Interviewer: The starting design is a nanobody against the bacterial hydrogenase assembly chaperone HypC/HupF.

The nanobody reads: EVQLVESGGGLVQAGGSLRLFCAASGFTVSDYHMAWLRQAPGKRREWVALIFSDGSTLYAKSVKDRFTISRDNAKNTVSLQMNSLKPEDTAIYFCAKADTDAGNLIDSWGQGTQVTVSS

The target reads: MCLGIPGRVVRMLDGYGGQLALVDVAGEHRKVNVGMLPEETFAEGDWVVIHMGFVVEKTDAAGAQAALEGLELMGRGRPESLGGAP

Predicted starting complex, target first:
Amino acid sequence: MCLGIPGRVVRMLDGYGGQLALVDVAGEHRKVNVGMLPEETFAEGDWVVIHMGFVVEKTDAAGAQAALEGLELMGRGRPESLGGAP
Amino acid sequence: EVQLVESGGGLVQAGGSLRLFCAASGFTVSDYHMAWLRQAPGKRREWVALIFSDGSTLYAKSVKDRFTISRDNAKNTVSLQMNSLKPEDTAIYFCAKADTDAGNLIDSWGQGTQVTVSS
Repeated sequence: MCLGIPGRVVRMLDGYGGQLALVDVAGEHRKVNVGMLPEETFAEGDWVVIHMGFVVEKTDAAGAQAALEGLELMGRGRPESLGGAP
Repeated sequence: EVQLVESGGGLVQAGGSLRLFCAASGFTVSDYHMAWLRQAPGKRREWVALIFSDGSTLYAKSVKDRFTISRDNAKNTVSLQMNSLKPEDTAIYFCAKADTDAGNLIDSWGQGTQVTVSS
């Protein structure tokens, strides 16, 4: 199960050596580090999956929806540290 | 004052192993995302491995399954175990801290430790 948060790239930010992008996450714009994917390019409208403030995957609308559904399942399930035992 | 001091580098034959250490002061390593970066001569600095504050990890494709990042919160250190080393791994390795207040910008790193892998 993916622990990433989906977001949509707004733009790359100047002045940070190409490390940071502005990303729309559920209507809120956040600065997110893209440095772990140096081979990727990021443009307005691109979908990404974010973990702890870093882009971990470049994806598409279907992948973003799948990530969102995975987060909703975890939020509705048992978030305990033990599998079937809370 | 934030300080990061790398150690453990050296000369090793291809296929060998090294373990790098990063001693941190001025902050608690478990409160931040910590990374190893590397820079070979004439090349751009590149990501190698990241350990998130929650303990999860992420690796560059070129080092996945060969390198392991870890931390020792009691000693306030971060380590990089490097196995199956290749000549392409030759670089200066830097320990780095993400600035969580600046969108996780990597703007603090130590002076680095040289790793040289001979064929």

How does the design sit?

Designer: Every structure and change in binding here is predicted, not measured. Numbering runs sequentially along each chain, with no antibody scheme. The binder's H33 in CDR1, W47 in the framework, L50 and F52 in CDR2, and N104 in CDR3 gather around target F54. Binder W47, L50 and L58 meet target M36, while binder L105 rests against target Y16, Q19 and L20.

Interviewer: Does F52L/I106R bring stronger binding than the starting baseline?

Designer: No, predicted binding weakens. Binder F52 lies against target H51, M52 and F54, and the backbone of I106 in CDR3 hydrogen-bonds to target Q19. The variant has no reliable pose. Losing the aromatic ring may matter, but this round cannot separate the two changes.

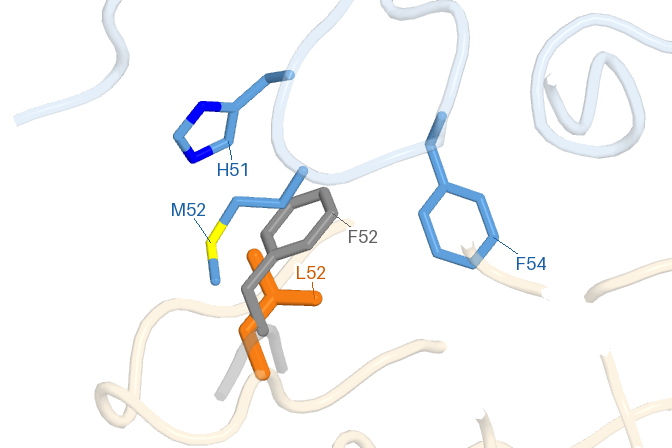
F52L is shown with target H51, M52 and F54, the old side chain gray, the new one orange and target residues blue. In every panel, a dashed line is a polar contact in that particular model; the text goes by what most predictions agree on, which may be fewer bonds.

Interviewer: How should L58V/L105A rank against the baseline?

Designer: Level with it, as modelled. Valine still reaches target M36. Alanine keeps target Y16 and L20 but loses Q19, while binder A102 picks up target Y16. Smaller hydrophobic side chains seem adequate here, but ties are not carried forward.

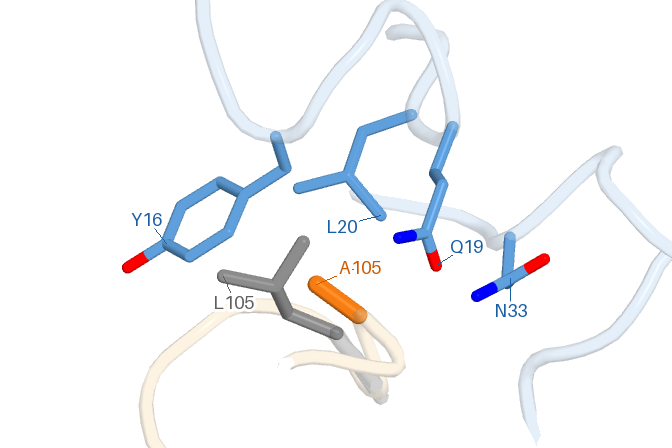
L105A is shown with target Y16, Q19, L20 and N33.

Interviewer: Is H33F better, worse or the same?

Designer: About the same in predicted binding. Phenylalanine stays against target M52 but cannot make histidine's hydrogen bond to its backbone. Contact with target F54 also goes, as does the bond from binder I106 to target Q19. The contacts don't explain why this costs so little.

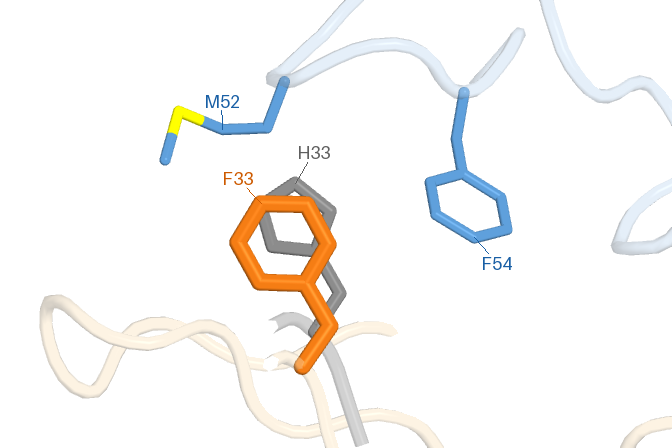
H33F is shown with target M52 and F54.

Interviewer: Does D54G strengthen binding?

Designer: No, computed binding roughly matches the baseline. Binder D54, in CDR2, only grazes target H51 and M52, so in this pose there may be little to lose. Glycine makes no lasting contact, and elsewhere binder R44 gains a hydrogen bond to the backbone of target P38.

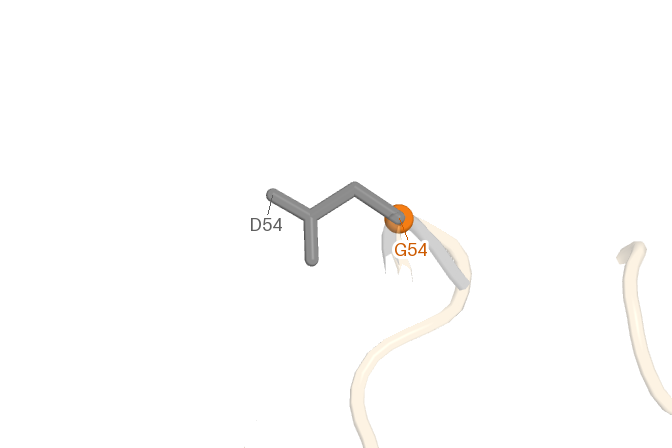
D54G is shown with the old binder laid onto the new pose and no target residue near enough to draw.

Interviewer: Where does S56P rank?

Designer: Above the baseline in the predictions, so it is carried forward. This CDR2 serine hydrogen-bonds to target H51, whereas proline only brushes it. The contacts don't account for the gain, though proline restricts the backbone and might favor a useful loop shape.

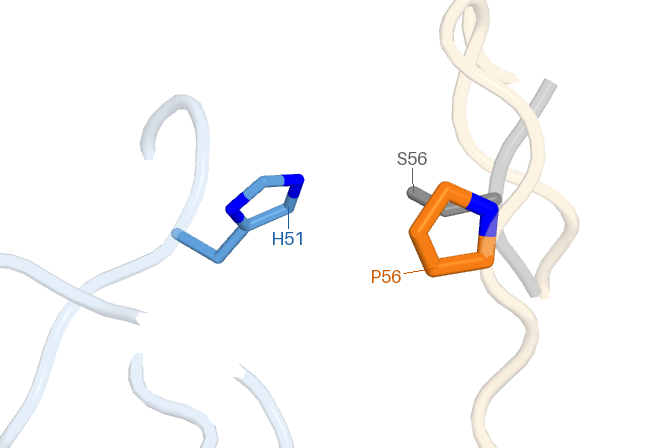
S56P is shown with target H51.

Interviewer: Is L58M/N104G better, worse or the same as that new baseline?

Designer: Better, by prediction, and both changes stay. Binder L58 now touches target M36 and V56, and the longer, flexible methionine adds L37. Binder N104 hydrogen-bonds to target N33 and the backbone of M52 and G53, while glycine only skims target N33, G53 and F54. Binder K61 also gains contact with target E39. Wider hydrophobic packing may outweigh the lost bonds, but neither change can be credited alone.

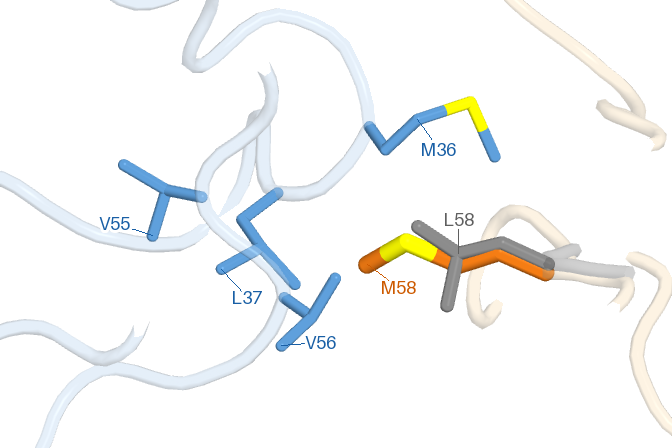
L58M is shown with target M36, L37, V55 and V56.

Interviewer: Does D54L make binding stronger?

Designer: No, predicted binding weakens sharply. In the current baseline, binder D54 hydrogen-bonds to target H51 and lies against M52. Leucine keeps the M52 contact but has no polar group for that bond. The aspartate seems to matter more now than when glycine replaced it, perhaps because binder S56 no longer partners the histidine.

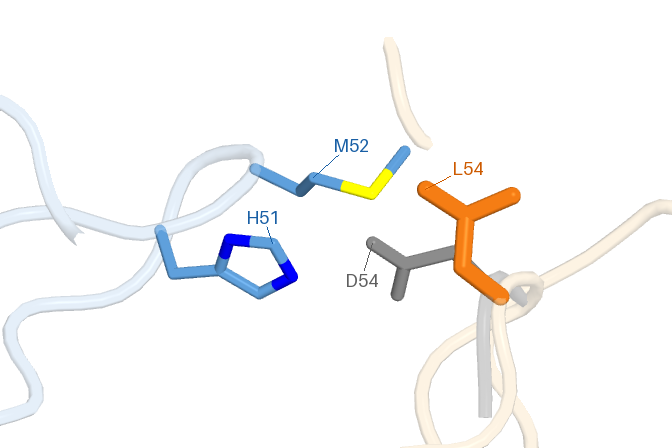
D54L is shown with target H51 and M52.

Interviewer: How does S53G rank against the baseline?

Designer: Below it, as computed. This CDR2 serine lightly touches target M52. Glycine has no stable contact, and binder K61 loses target E39. Those losses look modest, so added loop flexibility may contribute.

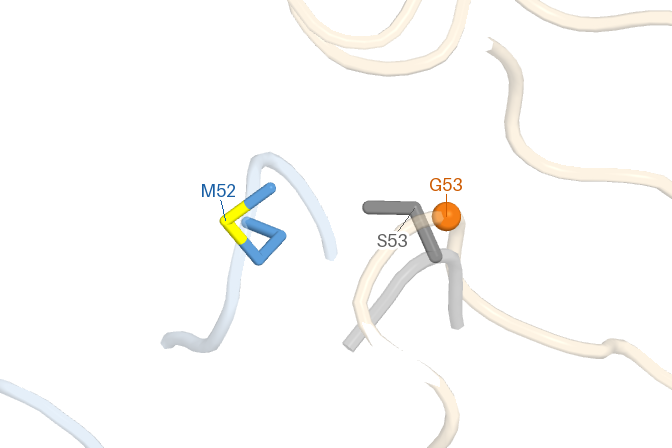
S53G is shown with target M52.

Interviewer: Is G103A better, worse or the same?

Designer: Much the same, as modelled. This CDR3 position keeps its backbone hydrogen bond to target N33, and alanine adds contact with target K31 and V32. There appears to be room for a methyl group, but no clear reward, so glycine stays.

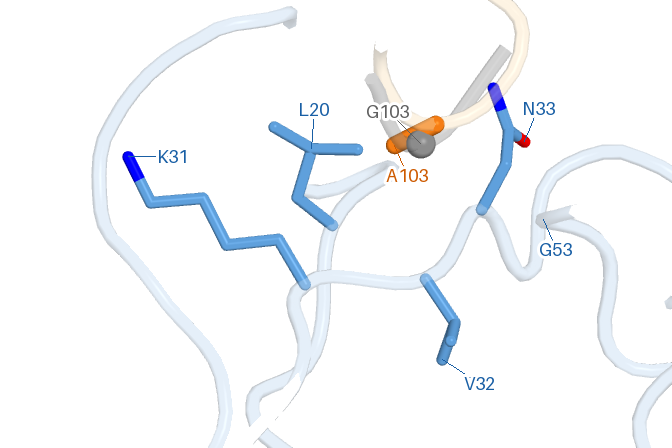
G103A is shown with target L20, K31, V32, N33 and G53.

Interviewer: Does P56Y improve on the baseline?

Designer: No, expected binding is about equal. Proline, which now rests on target C2, gives way to a tyrosine against target H51. Since such different side chains tie, the earlier gain may owe more to replacing serine than to proline's rigidity.

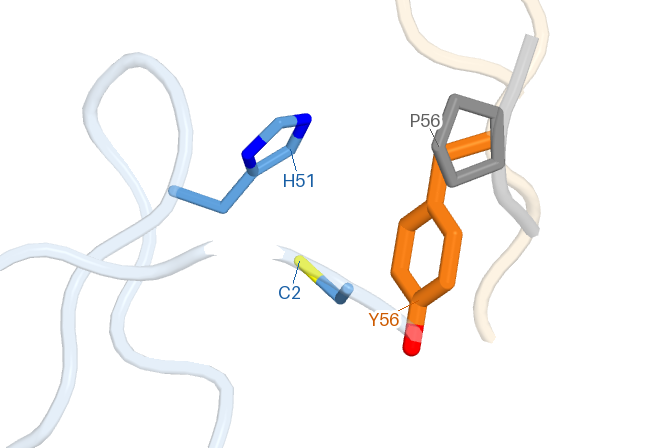
P56Y is shown with target C2 and H51.

Interviewer: Where should T100Q be placed?

Designer: Level with the baseline in predicted binding. This CDR3 threonine hardly reaches target M52, and the longer glutamine finds no consistent partner. The position probably contributes little directly.

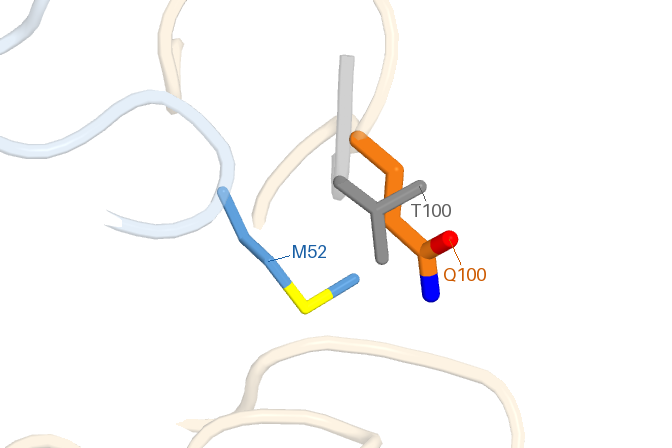
T100Q is shown with target M52.

Interviewer: Does Y59F come out better, worse or the same?

Designer: About the same, by prediction. Either ring at this CDR2 position makes only glancing contact with target M36, which suggests the tyrosine hydroxyl is dispensable at the interface.

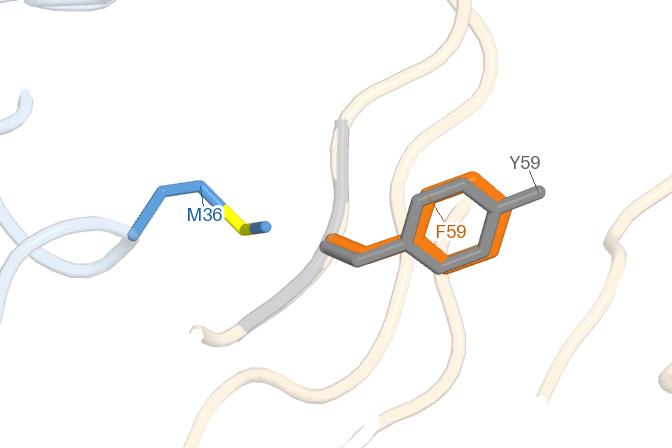
Y59F is shown with target M36.

Interviewer: Does D54Y bring stronger binding?

Designer: No, modelled binding is far weaker. Tyrosine still hydrogen-bonds to target H51 and presses against H51 and M52. Binder G103 gains a backbone-to-backbone bond with target N33, but binder M58 loses target L37 and binder K61 loses target E39. The bulky ring may shift the fit, or the missing charge may matter.

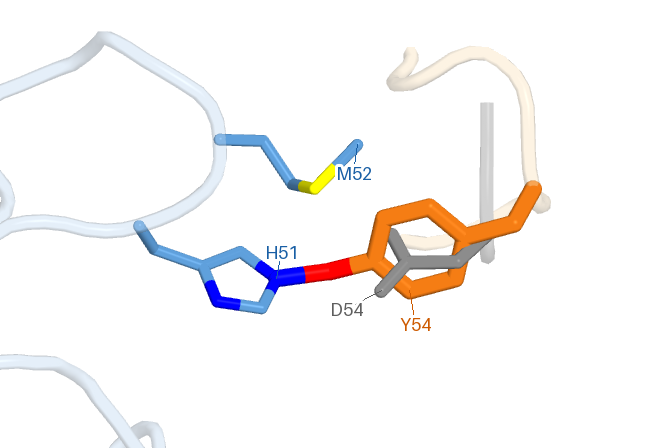
D54Y is shown with target H51 and M52.

Interviewer: How should F52M be ranked?

Designer: Far below the baseline in predicted binding. The binder's phenylalanine here touches target H51, M52, F54 and V56. Methionine keeps all but V56, and binder M58 loses target L37. A flexible chain apparently cannot fill this space as a flat, rigid ring does.

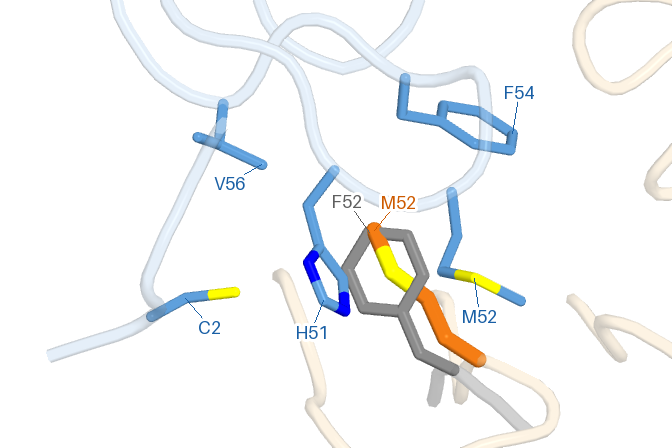
F52M is shown with target C2, H51, M52, F54 and V56.

Interviewer: Is A98V better, worse or the same?

Designer: Better, as computed, and it joins the baseline. Alanine at this CDR3 position has no persistent contact, whereas valine reaches target F54. Its branched hydrophobic side chain plausibly fills a gap beside that ring.

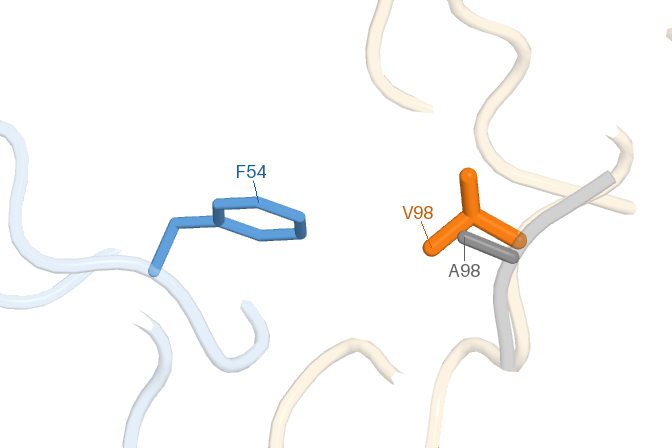
A98V is shown with target F54.

Interviewer: Does D54T strengthen binding over that baseline?

Designer: No, predicted binding weakens. Threonine keeps the hydrogen bond to target H51 but loses aspartate's contact with target M52. The bond alone seems insufficient, so aspartate's shape or charge probably counts too.

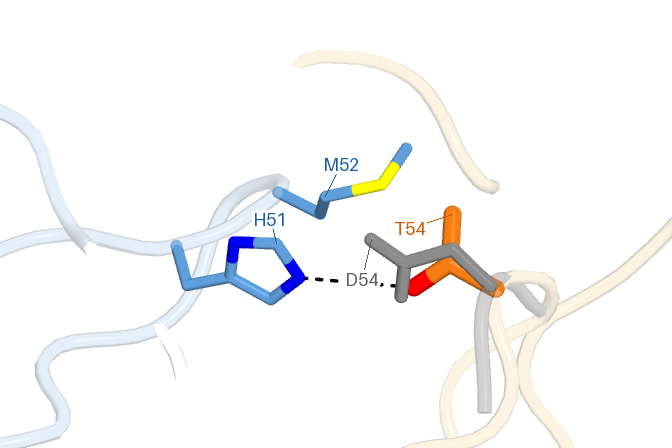
D54T is shown with target H51 and M52.

Interviewer: Where does F52S rank?

Designer: Far below the baseline, by prediction. A small polar serine replaces the ring lying against target H51, M52 and F54, and no dependable pose emerges. That fits a role for the ring as a hydrophobic anchor.

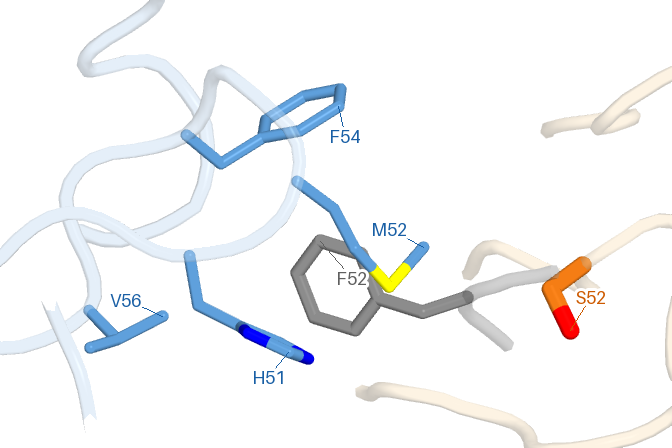
F52S is shown with target H51, M52, F54 and V56.

Interviewer: With binder V98 in place, is D54Y better, worse or the same?

Designer: Far worse in modelled binding. Tyrosine touches target M52 but this time makes no hydrogen bond to H51. Binder H33 also loses its bond to the target M52 backbone and its contact with target F54. In both settings, tyrosine appears to disturb contacts beyond its own.

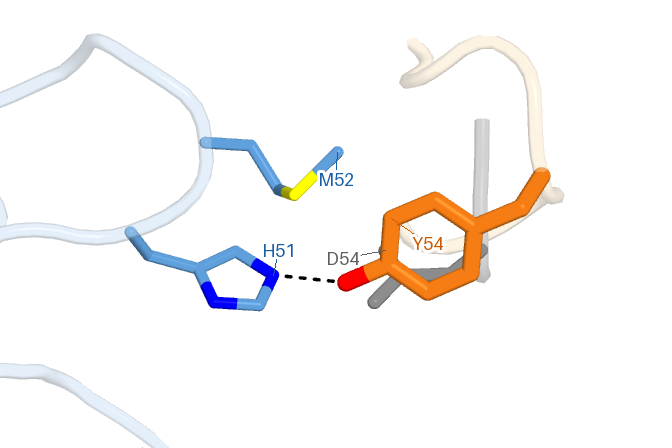
D54Y is shown with target H51 and M52.

Interviewer: Which design is best overall?

Designer: The one carrying S56P/L58M/A98V/N104G. Its predicted binding is far better than that of the start, with moderate confidence in the modelled interface.

It reads: EVQLVESGGGLVQAGGSLRLFCAASGFTVSDYHMAWLRQAPGKRREWVALIFSDGPTMYAKSVKDRFTISRDNAKNTVSLQMNSLKPEDTAIYFCAKVDTDAGGLIDSWGQGTQVTVSS

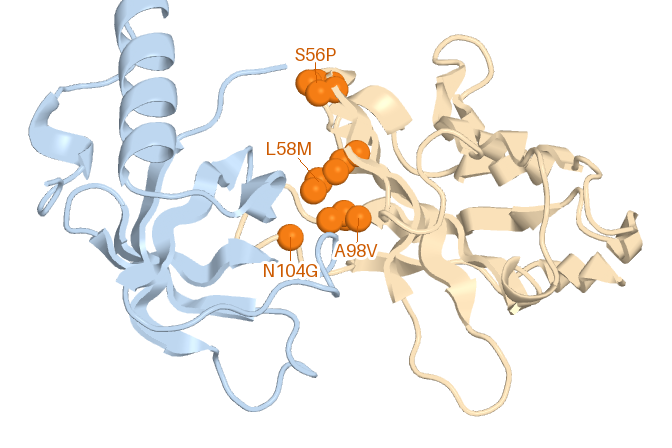
The whole final complex is shown with the target pale blue, the binder pale orange and side chains that differ from the start as orange spheres.

Interviewer: What does this target want from a binder?

Designer: The predictions favor hydrophobic cover around target F54, M36 and M52. On the binder, that means an aromatic F52, supported by W47 and L50, with a small branched V98 beside target F54. They also favor M58, spanning target M36, L37 and V56, together with G104, whose backbone bonds to target N33 in the final model.

Next to target H51, they favor aspartate at binder position 54 once proline occupies 56, where tyrosine does about as well. Binder H33 bonds to the target M52 backbone and binder L105 covers target Y16 and L20, though each tolerates the replacement tried.

The changes they argue against are in CDR2: removing the ring at 52, putting glycine at 53, and replacing the engaged D54, above all with something bulky like leucine or tyrosine.